The target is the uracil-DNA glycosylase inhibitor from Bacillus phage vB_BpuM-BpSp.

Target sequence: MKFNISIISFIFTMIHKNNKRKHNLKRKDNSLMYKNIEDLNKFASKILETEISFEESITFTPDEVEENIGEKPNRDKICHSTSLEDGRVIMLLTELEPNYTPWKLLELEEDGFKELYSKSI

Starting minibinder: SPGLTPGQQAMRILILMPYNNHAARQLEAALAAGELSDEEREEAEAALEVLDEMREFFRRYIEEYARR

All structures here are models, and every effect on binding is an estimate drawn from them that has not been tested at the bench.

The first candidate, M17N, is predicted to bind the target far worse than the starting design. M17 sits on the binder's first helix and rests against the target's E56. With asparagine there, the model finds no reliable placement for the binder, so there are no new contacts to compare. A shorter, polar side chain may be unable to cover the glutamate as methionine does, and asparagine is also a poor helix former. The starting design remains the incumbent.

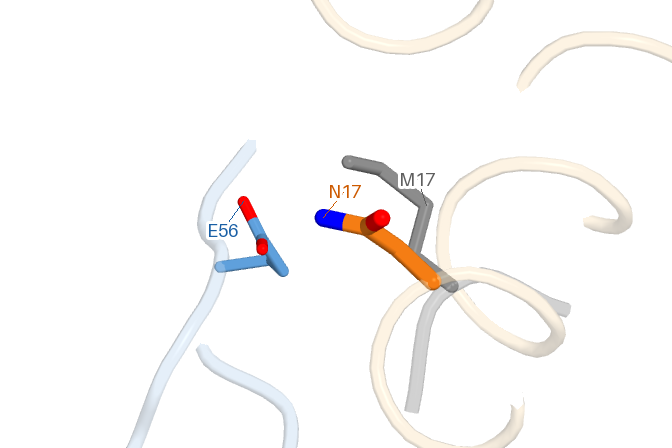
M17N near target E56, with the variant laid onto the earlier pose, the old side chain in gray, the new one in orange and the target in blue. These views use one predicted model apiece and draw its polar contacts as dashes; the description keeps to bonds found in a majority of the models.

What Y65R produces is tighter predicted binding. On the binder's second helix, the tyrosine lies against target I58 and F60 and hydrogen-bonds to E64. Arginine gives up F60 but keeps I58, forms a salt bridge with E64 and adds a hydrogen bond to the backbone of target T59. It seems well suited to this spot, with an aliphatic stem for the isoleucine and a charged tip for the acid. Binder M11 also picks up target F113, and binder L14 picks up F60. The Y65R design becomes the incumbent.

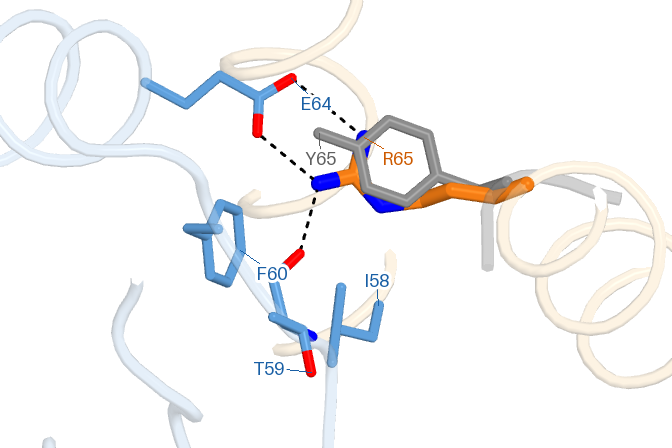
Y65R among target I58, T59, F60 and E64, with the old binder laid onto the new pose.

With L16I, the binder is expected to hold the target about as firmly as the incumbent does. Neither leucine nor isoleucine at this first-helix position makes a consistent contact with the target. The binder settles somewhat differently, but the exchange offers no evident advantage, and L16 stays.

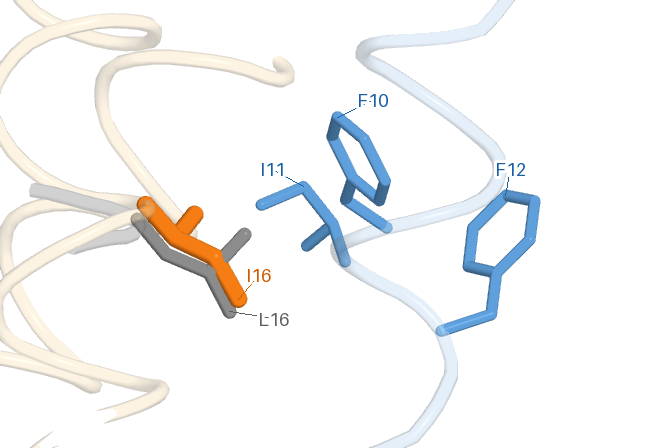
L16I, shown with target F10, I11 and F12.

Now take R65M, which hurts predicted binding badly. The arginine's contacts with target I58, T59 and E64 all disappear, and methionine finds no lasting replacement. A long nonpolar chain is apparently not enough here. Tyrosine and arginine can both donate a hydrogen bond to E64, which methionine cannot, so a polar tip may be what holds this side chain against the target. R65 is retained.

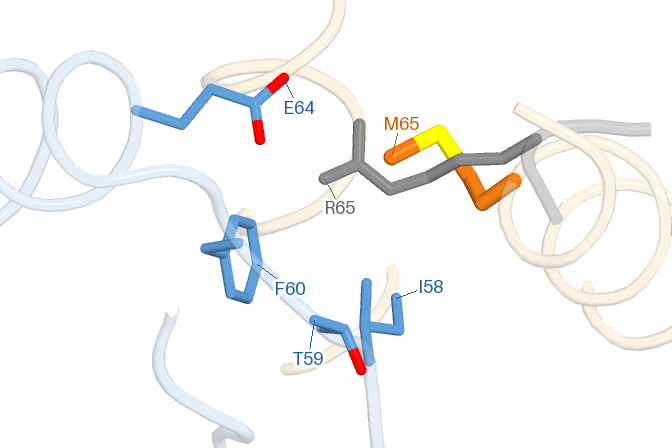
R65M beside target I58, T59, F60 and E64.

The computed affinity of M54L, set against the incumbent, comes out roughly even. This second-helix position has no persistent contact with the target as either methionine or leucine. One helix-friendly hydrophobic residue replaces another, presumably with little consequence for the interface, and the substitution is not kept.

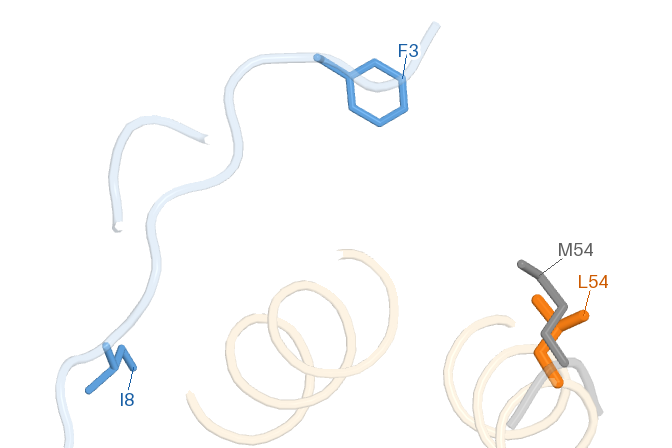
M54L, shown with target F3 and I8.

P18Q alters the first helix, and the binder's modeled grip tightens. Proline lies along target S81, T82 and S83, with a backbone hydrogen bond to S83. Glutamine still touches S81 and T82 and bonds to the S83 backbone, but it also reaches target V89 and hydrogen-bonds to E56 and S81. An amide plausibly suits this hydroxyl-rich strand better than a proline ring, and removing a proline may also relax the helix.

The binder repositions as well. Its H22 meets target G87, and its R25 bonds to both the side chain and backbone of S83, while L14 loses its backbone bond to S81 and I15 leaves target M91. The gain may therefore belong partly to this wider rearrangement. Y65R/P18Q is the new incumbent.

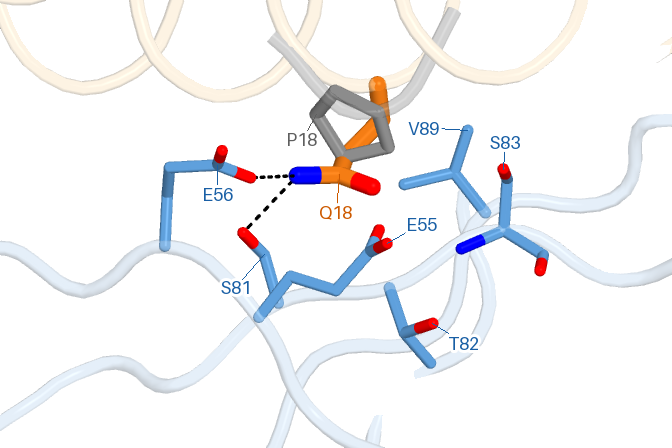
P18Q among target E55, E56, S81, T82, S83 and V89.

The T5V variant probably binds about as well as the incumbent. T5, in the loop before the binder's first helix, touches target E67 and hydrogen-bonds to it. Valine has nearly the same shape and keeps the contact, but lacks the hydroxyl for the bond. In a readjusted pose, binder Q8 comes against E67 and bonds to its backbone, which may make up the difference. The incumbent keeps T5.

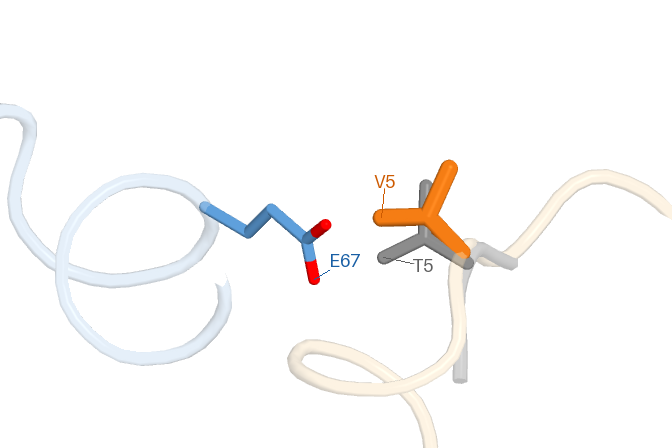
T5V next to target E67, with the old binder laid onto the new pose.

G7V produces much weaker binding in the prediction. Glycine, near the start of the first helix, makes a backbone hydrogen bond with target N68. Valine loses that bond and presses against target E64 and E67 instead. The binder moves, separating its T5 from E67 and its A10 from target I58, although R65 gains target F60. The likely explanation is that the two backbones need to approach closely here, and a branched side chain holds them apart. G7 stays.

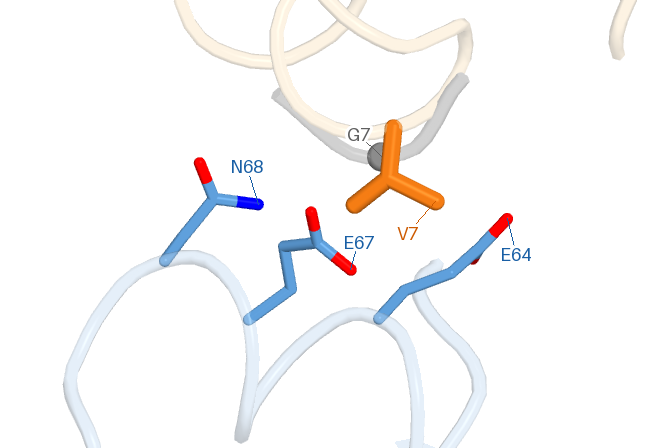
G7V by target E64, E67 and N68, with the old binder laid onto the new pose.

With R55S, the modeled binder holds the target about as firmly as before. In the incumbent, R55 reaches from the second helix to form a salt bridge with target E56. Serine makes no regular contact, and the binder's placement changes. The bridge seems dispensable, perhaps because E56 has other partners in binder Q18 and N21. With nothing gained, the substitution is dropped.

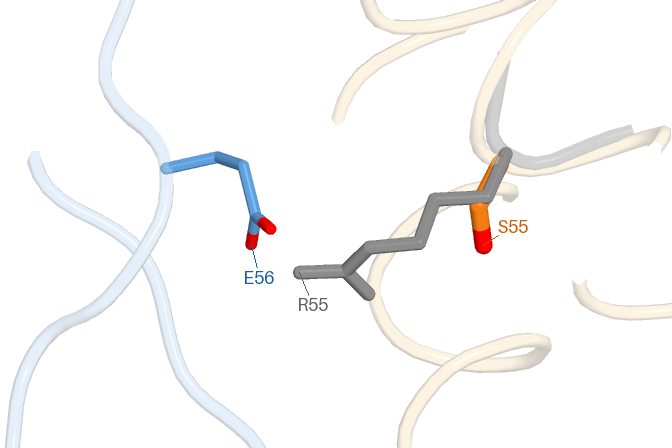
R55S, shown with target E56.

Consider Q18N, which leaves predicted binding essentially unchanged. The shorter amide loses the hydrogen bond to target E56, yet keeps those to S81 and the S83 backbone, adds one to the T82 backbone, and still touches S81, T82 and V89. As the binder resettles, its N21 loses a bond to target E55, while its Y19 and H22 meet the target's I15 and M14, respectively. What the two amides share, a bond to S81 and contact with V89, may matter more than reaching E56. The incumbent keeps glutamine.

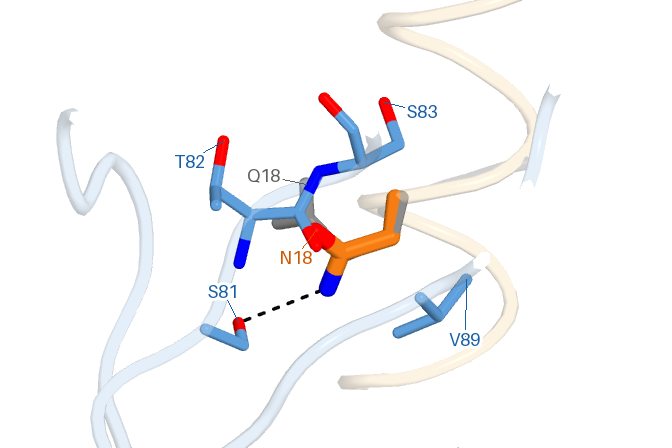
Q18N among target S81, T82, S83 and V89, with the old binder laid onto the new pose.

The predicted affinity of L14M comes out behind the incumbent's. L14 projects from the first helix onto the target's strands, touching E56, S57, I58, C79, S81 and M91. Methionine keeps most of these but loses E56 and S57. The binder also slides, so that its A10 leaves I58 and both Q18 and N21 lose their bonds to E56. An unbranched chain seems to fill this site less well than leucine's forked end, and L14 is retained.

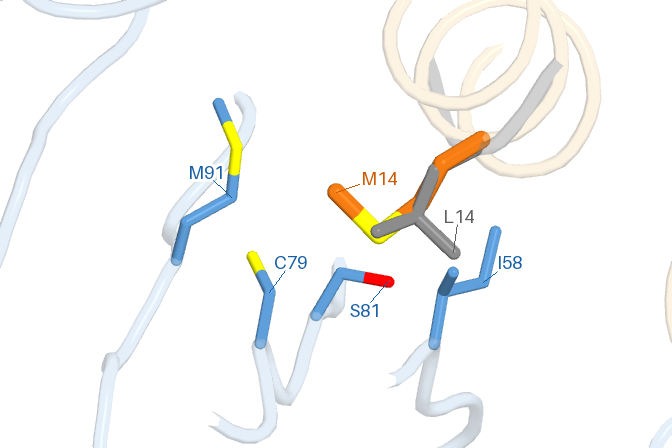
L14M against target I58, C79, S81 and M91, with the old binder laid onto the new pose.

M11Y puts an aromatic ring on the first helix, and the computed grip stays much as it was. Methionine nestles among target F60, N68, M91 and F113. Tyrosine keeps F60, N68 and M91 and trades F113 for I69, while binder R25 loses its bond to the backbone of target S83. This largely hydrophobic patch appears to accept either large side chain. M11 stays in the incumbent.

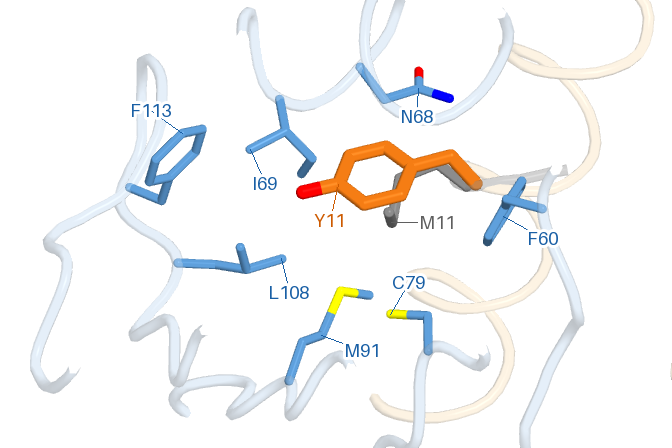
M11Y surrounded by target F60, N68, I69, C79, M91, L108 and F113.

The L14P variant is predicted to bind far worse. Of leucine's partners on the target, proline keeps only I58, and it adds F60. In the displaced binder, T5 no longer touches target E67, A10 leaves I58 and Q18 loses its bond to E56. New contacts appear, from binder I15 to target F113, Q18 to the S81 backbone and M54 to target I11, but they evidently do not compensate. Proline probably both underfills the site and strains the helix, since it has no backbone NH to donate. The substitution is discarded.

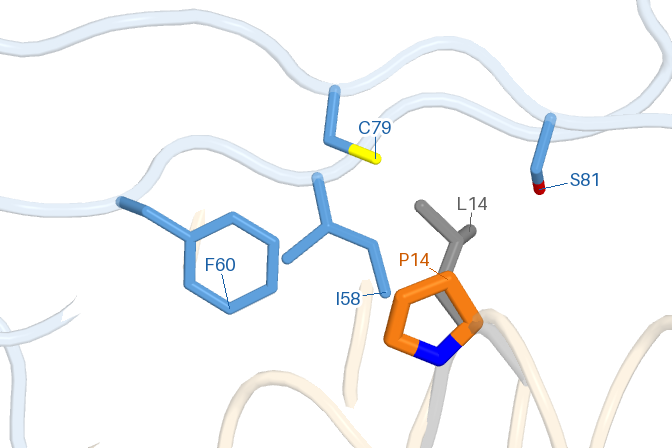
L14P near target I58, F60, C79 and S81, with the old binder laid onto the new pose.

What L14I produces is weaker modeled binding. Isoleucine is the same size as leucine but branches closer to the backbone, and it touches only target I58. The binder reorients, with its A10 and I62 both leaving I58 and Q18 losing its bond to E56, although its I15 gains target M91 and its M54 gains target F3. Together with the methionine and proline results, this suggests that the site depends on leucine's particular shape as well as its hydrophobicity. L14 stays.

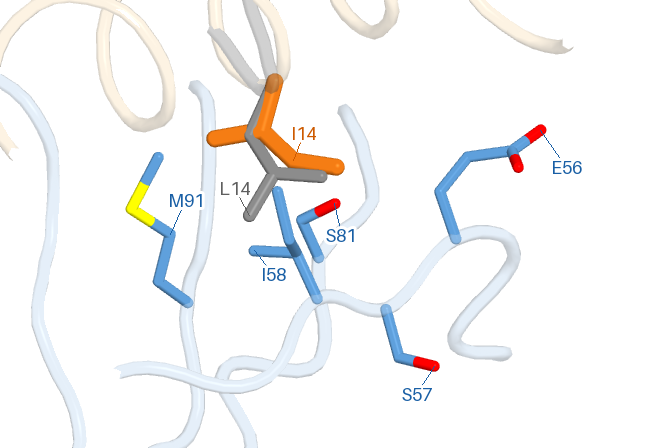
L14I among target E56, S57, I58, S81 and M91, with the old binder laid onto the new pose.

With I15L, the binder is expected to hold the target less firmly. Isoleucine at this first-helix position rests on target L108. Leucine keeps that contact and adds target V89, with some movement of the binder. The contacts do not explain the decline. The incumbent keeps I15.

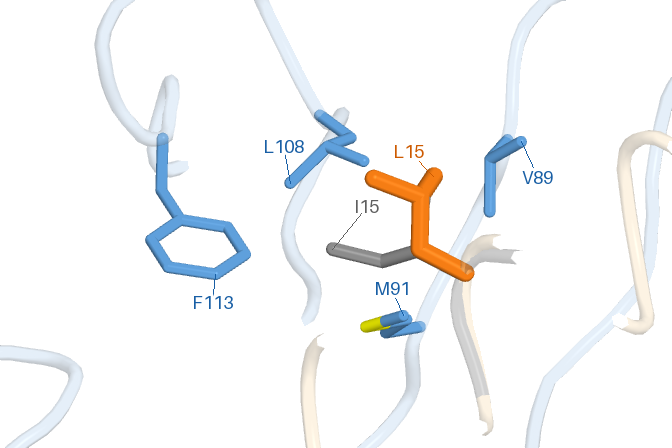
I15L beside target V89, M91, L108 and F113.

Now take T5H, which makes no appreciable difference to predicted binding. Like valine, histidine stays against target E67 without threonine's hydrogen bond, and binder Q8 again comes into contact with E67. This loop position appears tolerant, and the substitution is not carried forward.

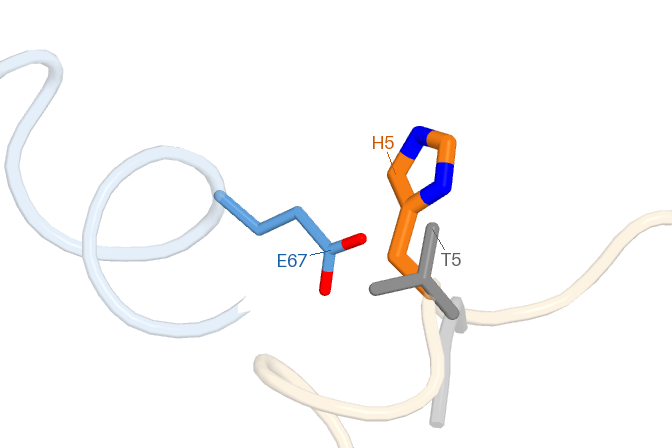
T5H next to target E67.

The best design overall is Y65R/P18Q, which has a confidently modeled interface and is predicted to bind far better than the starting design.

Its sequence: SPGLTPGQQAMRILILMQYNNHAARQLEAALAAGELSDEEREEAEAALEVLDEMREFFRRYIEERARR

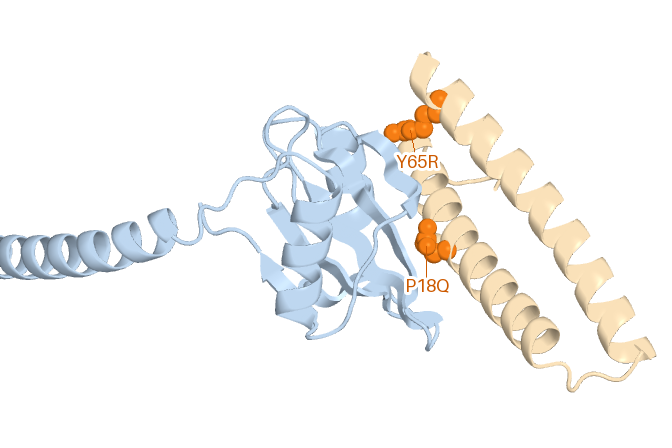
The final complex, with the target in pale blue, the binder in pale orange and the substituted side chains R65 and Q18 as orange spheres.

For this target, the predictions favor a helix laid across the strands, with a hydrophobic center and polar contacts on either side. At the center, binder position 14 wants leucine, to span the target surface from E56 and I58 to C79, S81 and M91. Position 11 takes a large side chain, methionine or tyrosine, against target F60 and M91, and position 15 prefers isoleucine to leucine against L108. Methionine is worth keeping at 17, over target E56, and glycine at 7, where the backbone meets target N68.

Among the polar contacts, the models favor an amide at binder position 18, glutamine or asparagine, to bond with the target strand from S81 to S83. They also favor arginine at 65, where it can lie on target I58 while engaging T59 and E64. Binder positions 5, 16, 54 and 55 tolerate the substitutions tried, even when a hydrogen bond or salt bridge is lost. The changes most clearly disfavored are valine at 7, proline at 14, asparagine at 17 and methionine at 65, and even methionine or isoleucine at 14 is predicted to cost affinity.